Designing a minibinder against a Marinomonas polyketide cyclase

A proline set within a helix was the most distinctive residue of the site studied here, on a polyketide cyclase from an unclassified Marinomonas. The binder was a 63-residue miniprotein. All structures and changes in binding came from a computational model's assessment of predicted interfaces, and none was measured.

Target sequence: MIPLTNVSLSIEQDIDTVFAYATNLENYANWFEGVIDIKSANNLGQFELGKTYQETLLINGQQAMLTIQVHECSQPNLFVTQGDLAGFLPQMAMSFERLAEQETLFHLAYASRETTIAKDDAFLTPLKADLTVRAQKAVLNLKSILESN

Starting binder: DDVLKRVRVPVEDARNSGGTVQATADGDPDVVEVVYTRSDYERIAKRLPPPLRKVFSLFFLNP

The predicted pose of the binder on its target:
């Protein structure tokens, strides 16, 4: 698996509240810029392995759709999804650590499961840089939302 | 040939980046700037398998 980016920050909120909000992927469009719609695509609960979503991205004025599936969920510490964007196989991982009763360390990481072409630095360098900017902004938005209450 | 993007990356990530490597203005020795032109991105996309070419073009070549 090829790492693309990872970002982290502290959120002044209890871990169970952070986990419940962040892992409800119908909230994803509220904090990850470029996600314009994400809807449940099967009849499973938010924390169930195999829970599936249809995500619509807006990138440079164009829409792209992908299917996202919950791969791991260890509440309240770990949530991992896997997707397929036209053969580009992203994995998103969220991890959560209790620093204090009202303080949670949040980690967001993206990686590629496609390994045969992910050794191409000319493909990876601009993609890693772009995704890092998006992820940094996303975790700041998430922090703002969770601390506004 | 127009510059489409400038990115700051660790020096170790720049070696085969497909763009033009420049020193950063702040002089940080561990970070460089990579400059991509349209020709650079077109060359990169051309060698990708079609699905990945589509993804790359969505992010970087969409006018």
């Amino acid at each position: 698996m090829i790492p693309l980016t990872n970002v982290s920050l502290s959120i002044e909120q209890d871990i169970d509240t952070v986990f419940a909000y962040a892992t409800n992927l119908e909230n994803y469009a509220n904090w990850f810029e470029g996600v314009i719609d994400i809807k449940s695509a099967n009849n499973l609960g938010q924390f169930e392995l195999g829970k599936t979503y249809q995500e619509t991205l807006l990138i440079n004025g164009q829409q792209a759709m992908l299917t996202i599936q919950v791969h791991e969920c260890s509440q309240p510490n770990l949530f991992v999804t896997q997707g397929d964007l036209a053969g580009f196989l992203p994995q998103m991982a969220m991890s959560f650590e209790r620093l204090a009763e009202q303080e949670t360390l949040f980690h967001l990481a993206y990686a590629s499961r496609e390994t045969t072409i992910a050794k191409d630095d000319a493909f990876l360098t601009p993609l890693k840089a772009d995704l890092t900017v998006r992820a940094q902004k996303a975790v700041l938005n998430l922090k703002s939302i969770l601390e506004s209450n | 040939d127009d510059v489409l993007k400038r990115v700051r990356v660790p020096v170790e990530d720049a070696r085969n980046s497909g763009g033009t490597v420049q020193a950063t203005a702040d002089g940080d020795p561990d970070v460089v700037e990579v400059v991509y032109t349209r020709s650079d991105y077109e060359r990169i996309a051309k060698r990708l398998p079609p699905p990945l070419r589509k993804v790359f073009s969505l992010f970087f070549l969409n006018p």

The proline, the target's Pro126, shared its helix with Ala122, Phe123, Thr125, Leu127 and Asp130, and nearby loops completed the site. Each round altered the parent, meaning the best design so far. Substitutions were always in the binder, and target residues are identified as such.

The first round put arginine in place of Tyr36, on the third strand, and methionine in place of Tyr41, in the first helix. Both tyrosines had rested against the target's Pro126. The pair was predicted to impair binding, and the starting design remained the parent. No reliable pose emerged, perhaps because flexible chains cradle a proline less well than aromatic rings do.

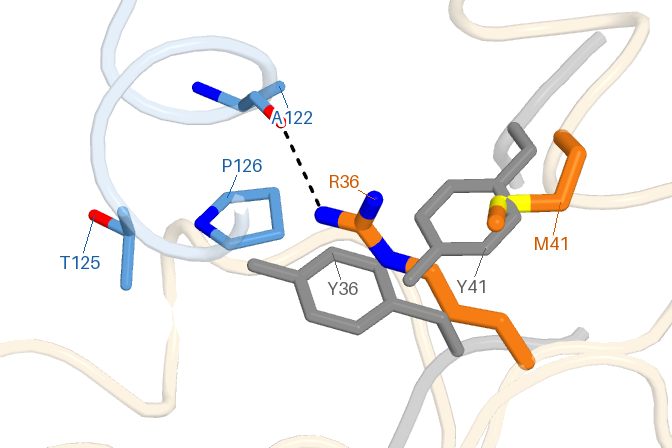
Arginine at 36 and methionine at 41 near the target's Ala122, Thr125 and Pro126, with old side chains gray, new ones orange and target residues blue. Dashes in these pictures mark polar contacts in a single prediction; the text goes by what most predictions agree on, which may be fewer bonds.

Next came alanine in place of Asn16, leucine in place of Ile44 and valine in place of Phe59. On the target, Asn16 had touched Asp121 and made a backbone hydrogen bond with Ala122, Ile44 had touched Ala122, and Phe59 had met Ile59 and Asn60. Predicted binding was essentially unchanged, and the parent stayed. Val59 shifted to the target's Pro126, Leu127 and Asp130, possibly offsetting the loss of backbone hydrogen bonds.

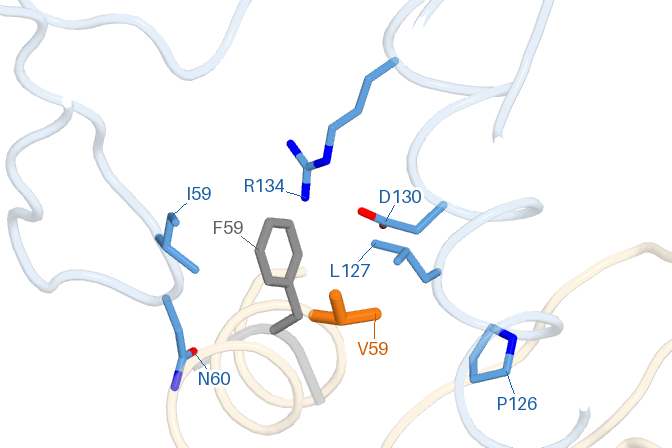
Valine in place of Phe59, with the target's Ile59, Asn60, Pro126 and Leu127.

Round three combined phenylalanine in place of Tyr36 with methionine in place of Leu52, a second-helix residue lying against the target's Phe88 and Ile117. Though conservative, these substitutions were predicted to impair binding and were dropped. The model could not place the variant confidently, leaving the cause unclear.

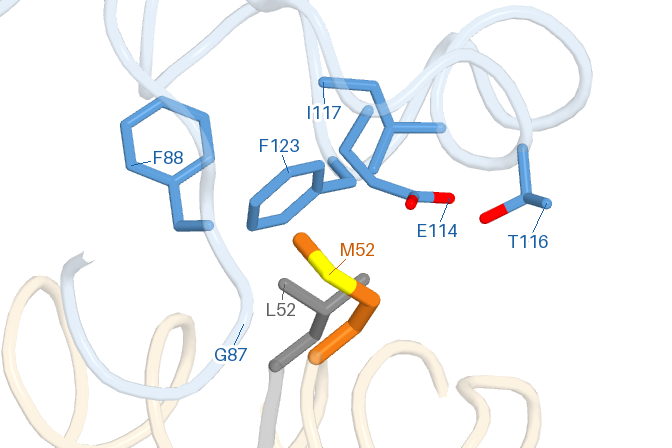
Methionine in place of Leu52, with the target's Phe88 and Ile117.

In round four, leucine went in place of Ser17, alanine in place of Val55 and isoleucine in place of Phe59. Ser17 had touched the target's Thr125, and Val55 its Leu85 and Phe88. The prediction was for impaired binding, so the set was discarded. The pose was uncertain, though crowding at 17 or lost hydrophobic contact at 55 could have contributed.

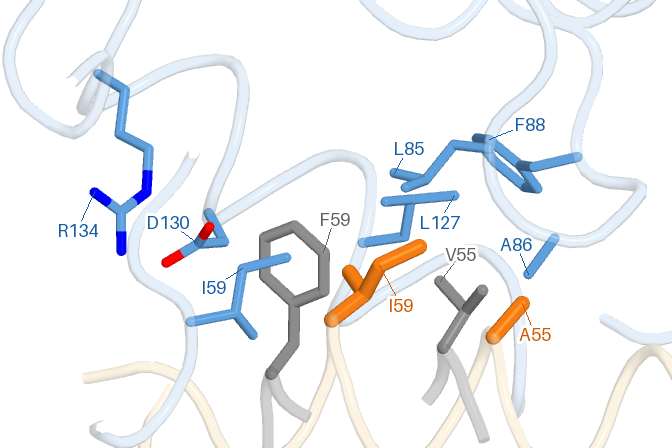
Isoleucine at 59 and alanine at 55, with the target's Ile59, Leu85 and Phe88.

Round five paired phenylalanine in place of Tyr36 with asparagine in place of Arg47, which had formed a salt bridge from the first helix to the target's Asp120. This variant was predicted to impair binding and was set aside. Lacking a dependable pose, it could not show whether the missing hydroxyl or the missing charge mattered.

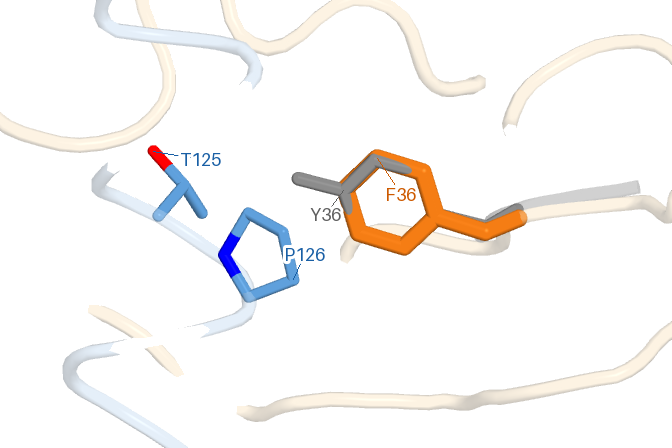
Phenylalanine in place of Tyr36, with the target's Thr125 and Pro126.

Two loops changed in round six, with arginine in place of Gly18 and methionine in place of Asn62. Gly18 had grazed the target's Ala122, while Asn62 had touched its Asn60 and hydrogen-bonded to its Gln62. Binding was predicted to be impaired, and neither was kept. No convincing complex formed, conceivably because the first loop needed glycine's flexibility.

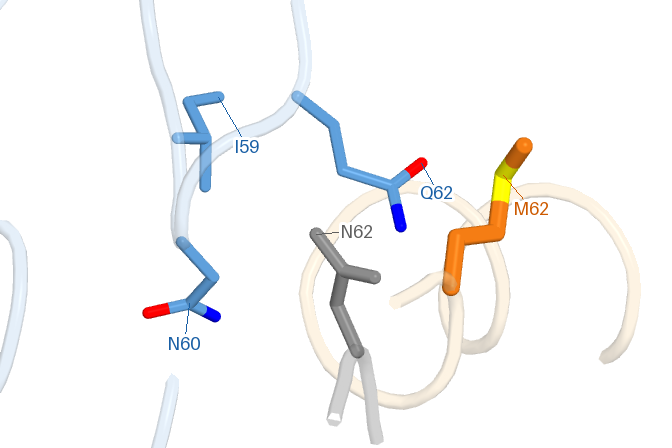
Methionine in place of Asn62, with the target's Asn60 and Gln62.

Round seven tried histidine in place of Tyr36 and glutamine in place of Leu58, which had leaned on the target's Ile59 and made a backbone hydrogen bond to its Asn60. The pair was predicted to impair binding and went no further. The pose was unresolved, but glutamine would plausibly suit an isoleucine neighbour less well than leucine.

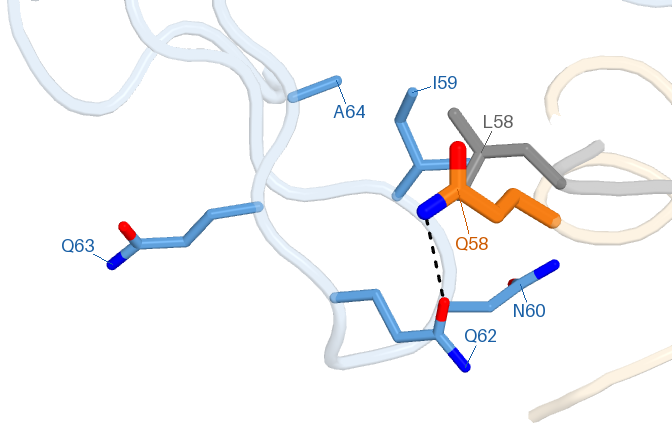
Glutamine in place of Leu58, with the target's Ile59, Asn60 and Ala64.

Round eight introduced tyrosine in place of Arg47, the partner of the target's Asp120, and aspartate in place of Phe56, which had contacted its Phe123. Impaired binding was predicted, and the parent stood. There was no trustworthy pose, though burying a carboxylate beside an aromatic ring would probably be costly.

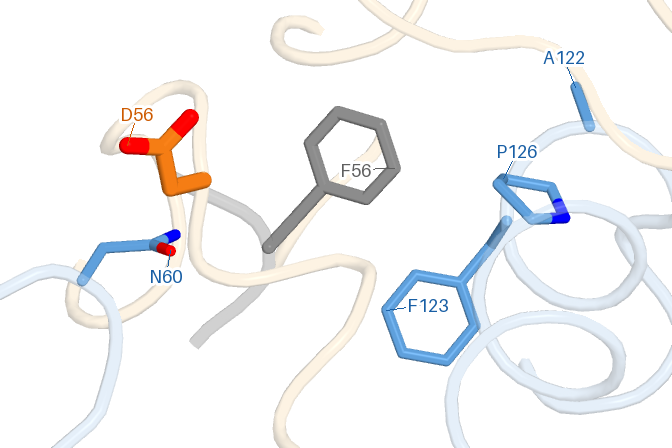
Aspartate in place of Phe56, laid onto the parent's pose, with the target's Ala122, Phe123 and Pro126.

In round nine, asparagine in place of Tyr36 accompanied leucine in place of Phe60, whose ring had reached the target's Pro126, Leu127 and Asp130. These were predicted to impair binding and were not retained. The model settled on no clear pose, perhaps because both substitutions took rings away from the proline.

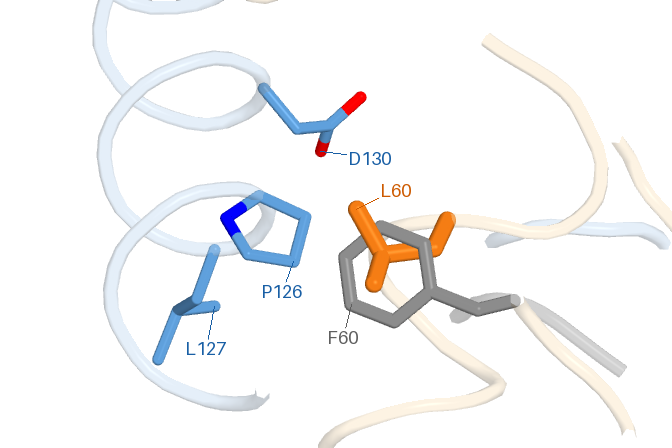
Leucine in place of Phe60, with the target's Pro126, Leu127 and Asp130.

Round ten placed leucine at 36 and alanine at 58, where Tyr36 had met the target's Pro126 and Leu58 its Ile59. The variant was predicted to impair binding and was abandoned. Its placement was uncertain, but smaller side chains may have covered both patches too thinly.

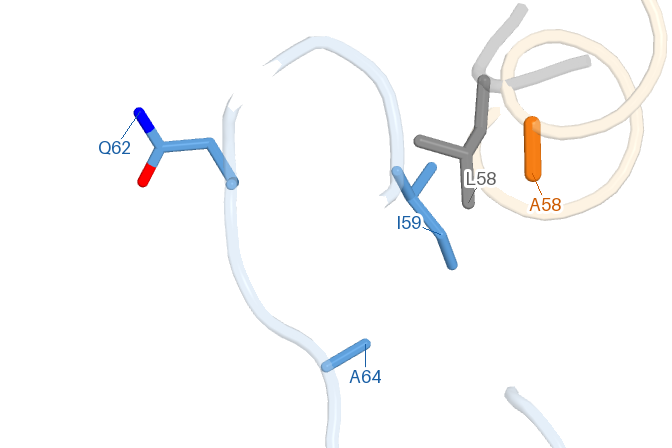
Alanine in place of Leu58, with the target's Ile59, Gln62 and Ala64.

Round eleven used serine in place of Arg47 and alanine in place of Phe56, the residues facing the target's Asp120 and Phe123. Together they were predicted to improve binding greatly, and the variant became the parent. Ser47 hydrogen-bonded to that aspartate and Ala56 still touched that phenylalanine, now joined by Ile44 and Val55. Val7 reached the target's Pro126, although Phe60 lost its Leu127 and Asp130. Removing bulk may have let the helices settle around the target's Phe123, but neither substitution was tested alone.

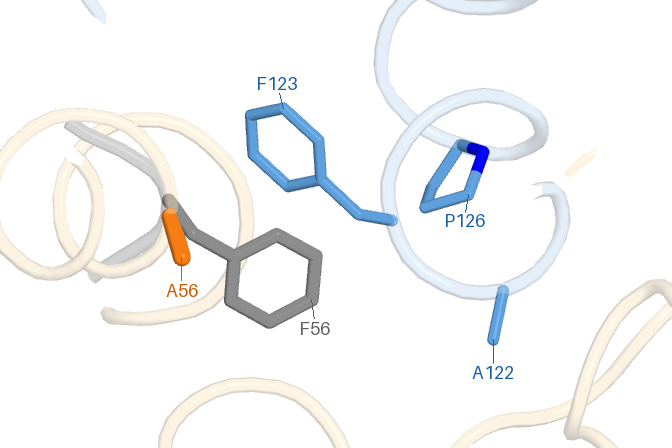
Alanine in place of Phe56, with the target's Ala122, Phe123 and Pro126.

Round twelve put alanine in place of Ser17, beside the target's Thr125, and phenylalanine in place of Tyr36, beside its Pro126. The combination was predicted to impair binding and was not adopted. Both residues kept their partners, so the contacts did not explain the result.

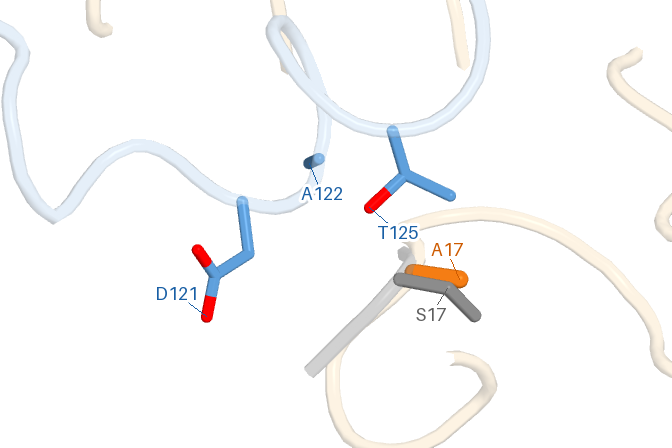
Alanine in place of Ser17, with the target's Asp121, Ala122 and Thr125.

Round thirteen repeated alanine in place of Ser17, now with arginine in place of the terminal Pro63, which had touched the target's Gly61 and Gln62. This pair was predicted to improve binding and was carried forward. Arg63 made a backbone hydrogen bond with the target's Asn60, perhaps using the amide hydrogen that proline lacks. Since Ala17 featured in both rounds, the contrast cast suspicion on Phe36 in the previous one.

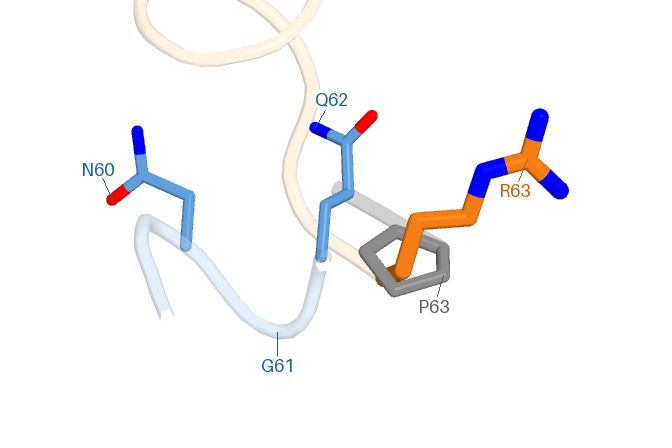
Arginine in place of Pro63, with the target's Asn60, Gly61 and Gln62.

Round fourteen brought glycine in place of Ala17 and phenylalanine in place of both Leu48 and Leu58. These had touched the target's Thr125, its Phe123, and its Ile59, Gln62 and Ala64, respectively. The set was predicted to impair binding severely and was rejected. No credible pose remained, possibly because the rings overfilled spaces that fitted leucine.

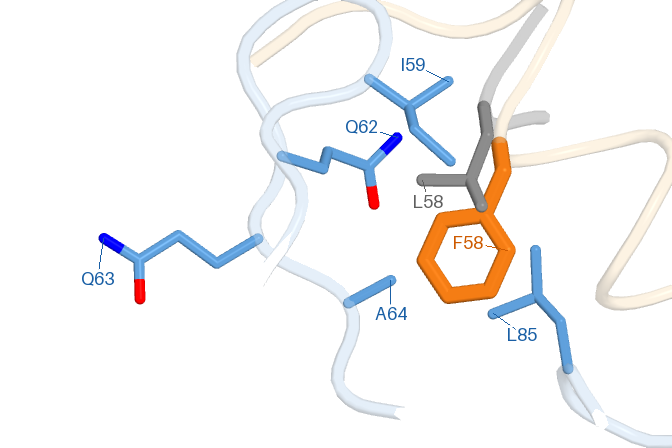
Phenylalanine in place of Leu58, with the target's Ile59, Gln62 and Ala64.

Round fifteen tested leucine in place of Tyr36, at the proline, and valine in place of Leu52, then against the target's Gly87, Phe88 and Ile117. Binding was predicted to be impaired, so the parent remained. Leu36 kept its contact, but Val52 moved to the target's Ala86 and Phe123, and Lys5 came near its Arg134. Altered packing and repulsion between like charges may both have counted.

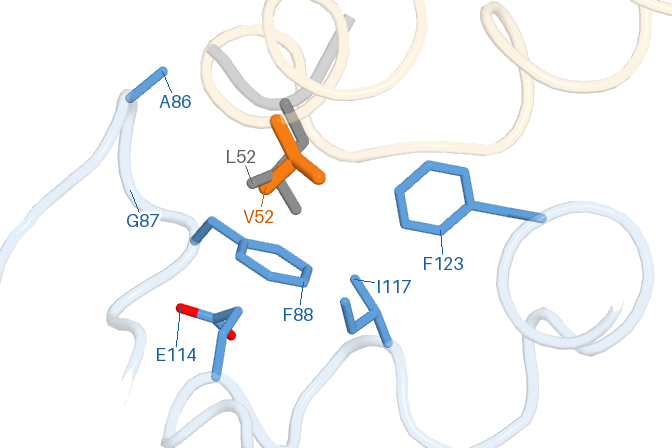
Valine in place of Leu52, with the target's Ala86, Phe88, Ile117 and Phe123.

Round sixteen set alanine in place of Val31, arginine in place of Pro51 and serine in place of Asn62. Val31 had no lasting target contact, while Pro51 and Asn62 only brushed the target's Ala86 and Asn60. The trio was predicted to improve binding and formed the new parent. Arg51 made a salt bridge with the target's Glu114, the likeliest contributor since the other two gained no contacts. Leu48 and Pro49 also met the target's Asp120 and Ile117, while Ser47 lost its hydrogen bond.

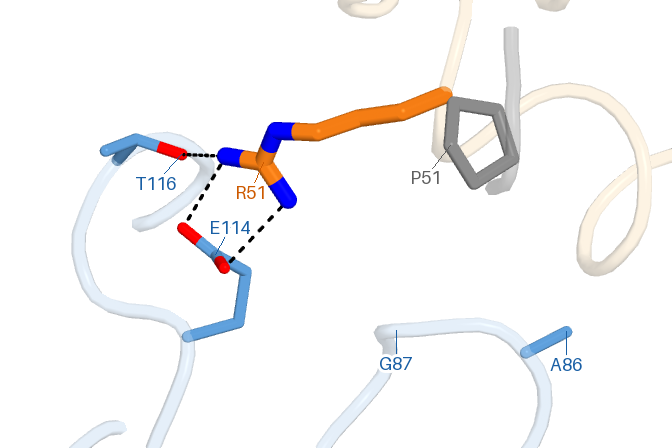
Arginine in place of Pro51, with the target's Ala86 and Glu114.

In round seventeen, alanine went in place of Val7, which lay against the target's Pro126 and Ala129, and proline in place of Arg51, the partner of its Glu114. The pair was predicted to impair binding sharply and was discarded. Ala7 scarcely reached its neighbours, the salt bridge vanished, and the new contacts of Leu48 and Pro49 were lost. Loosening at two separate points may explain the large effect.

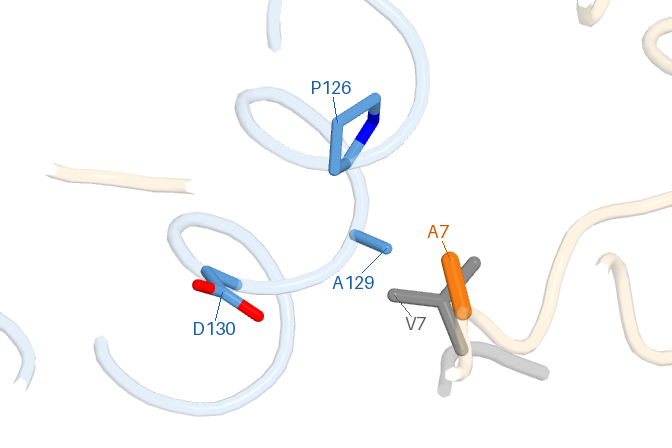
Alanine in place of Val7, with the target's Pro126 and Ala129.

Round eighteen examined lysine in place of the salt-bridged Arg51 and methionine in place of Phe59, then at the target's Asn60 and Leu127. Predicted binding hardly moved, and the parent was retained. Lys51 only skimmed the target's Glu114, while Met59 extended to its Phe123 and Pro126. Either the added packing compensated, or the salt bridge was not essential.

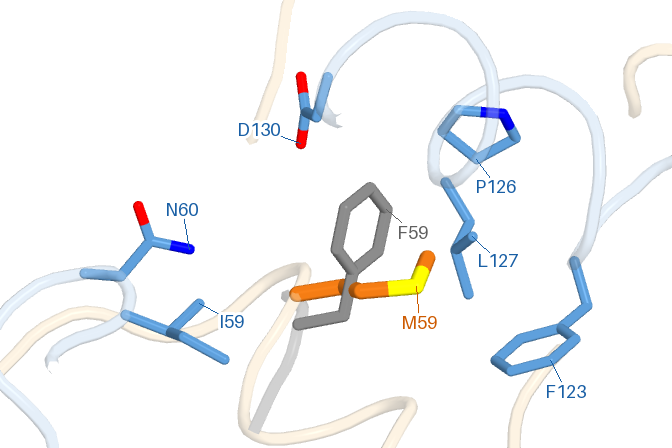
Methionine in place of Phe59, with the target's Asn60, Phe123, Pro126 and Leu127.

The best design was that of round sixteen, carrying Ala17, Ala31, Ser47, Arg51, Ala56, Ser62 and Arg63. Its interface was modelled confidently, and it was predicted to bind far better than the starting design.

Final binder: DDVLKRVRVPVEDARNAGGTVQATADGDPDAVEVVYTRSDYERIAKSLPPRLRKVASLFFLSR

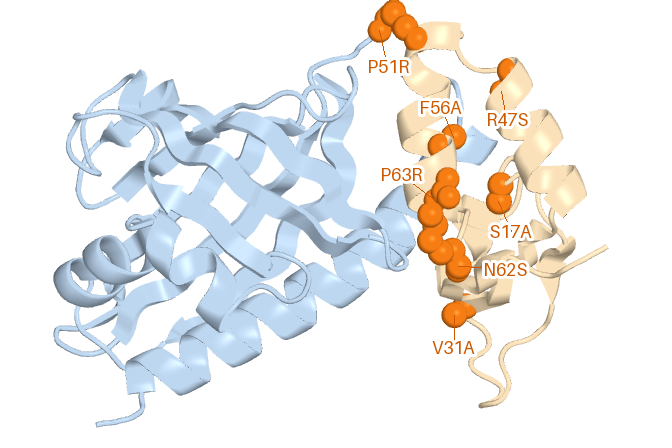
The final complex, with the target pale blue, the binder pale orange and side chains that differ from the start as orange spheres.

Overall, the predictions favored enclosing the target's Pro126 with Val7, Tyr36 and Phe60. Every variant lacking Tyr36 fared worse, although each carried another substitution. At the target's Phe123 they favored modest aliphatic side chains, with Ala56 (introduced alongside Ser47) between neighbours such as Ile44 and Leu48. Leu52 and Val55 suited the target's patch around Phe88 and Ile117, while the backbone at 58, 59 and 63 engaged its Asn60. Positive residues at 5 and 51 complemented the target's Asp130 and Glu114, and position 59 tolerated several hydrophobic side chains. With the caution that substitutions always came in groups, the predictions argued against negative charge at 56, added bulk at 48, a shorter side chain at 7, proline at 51 or 63, and replacing Leu52 or Leu58.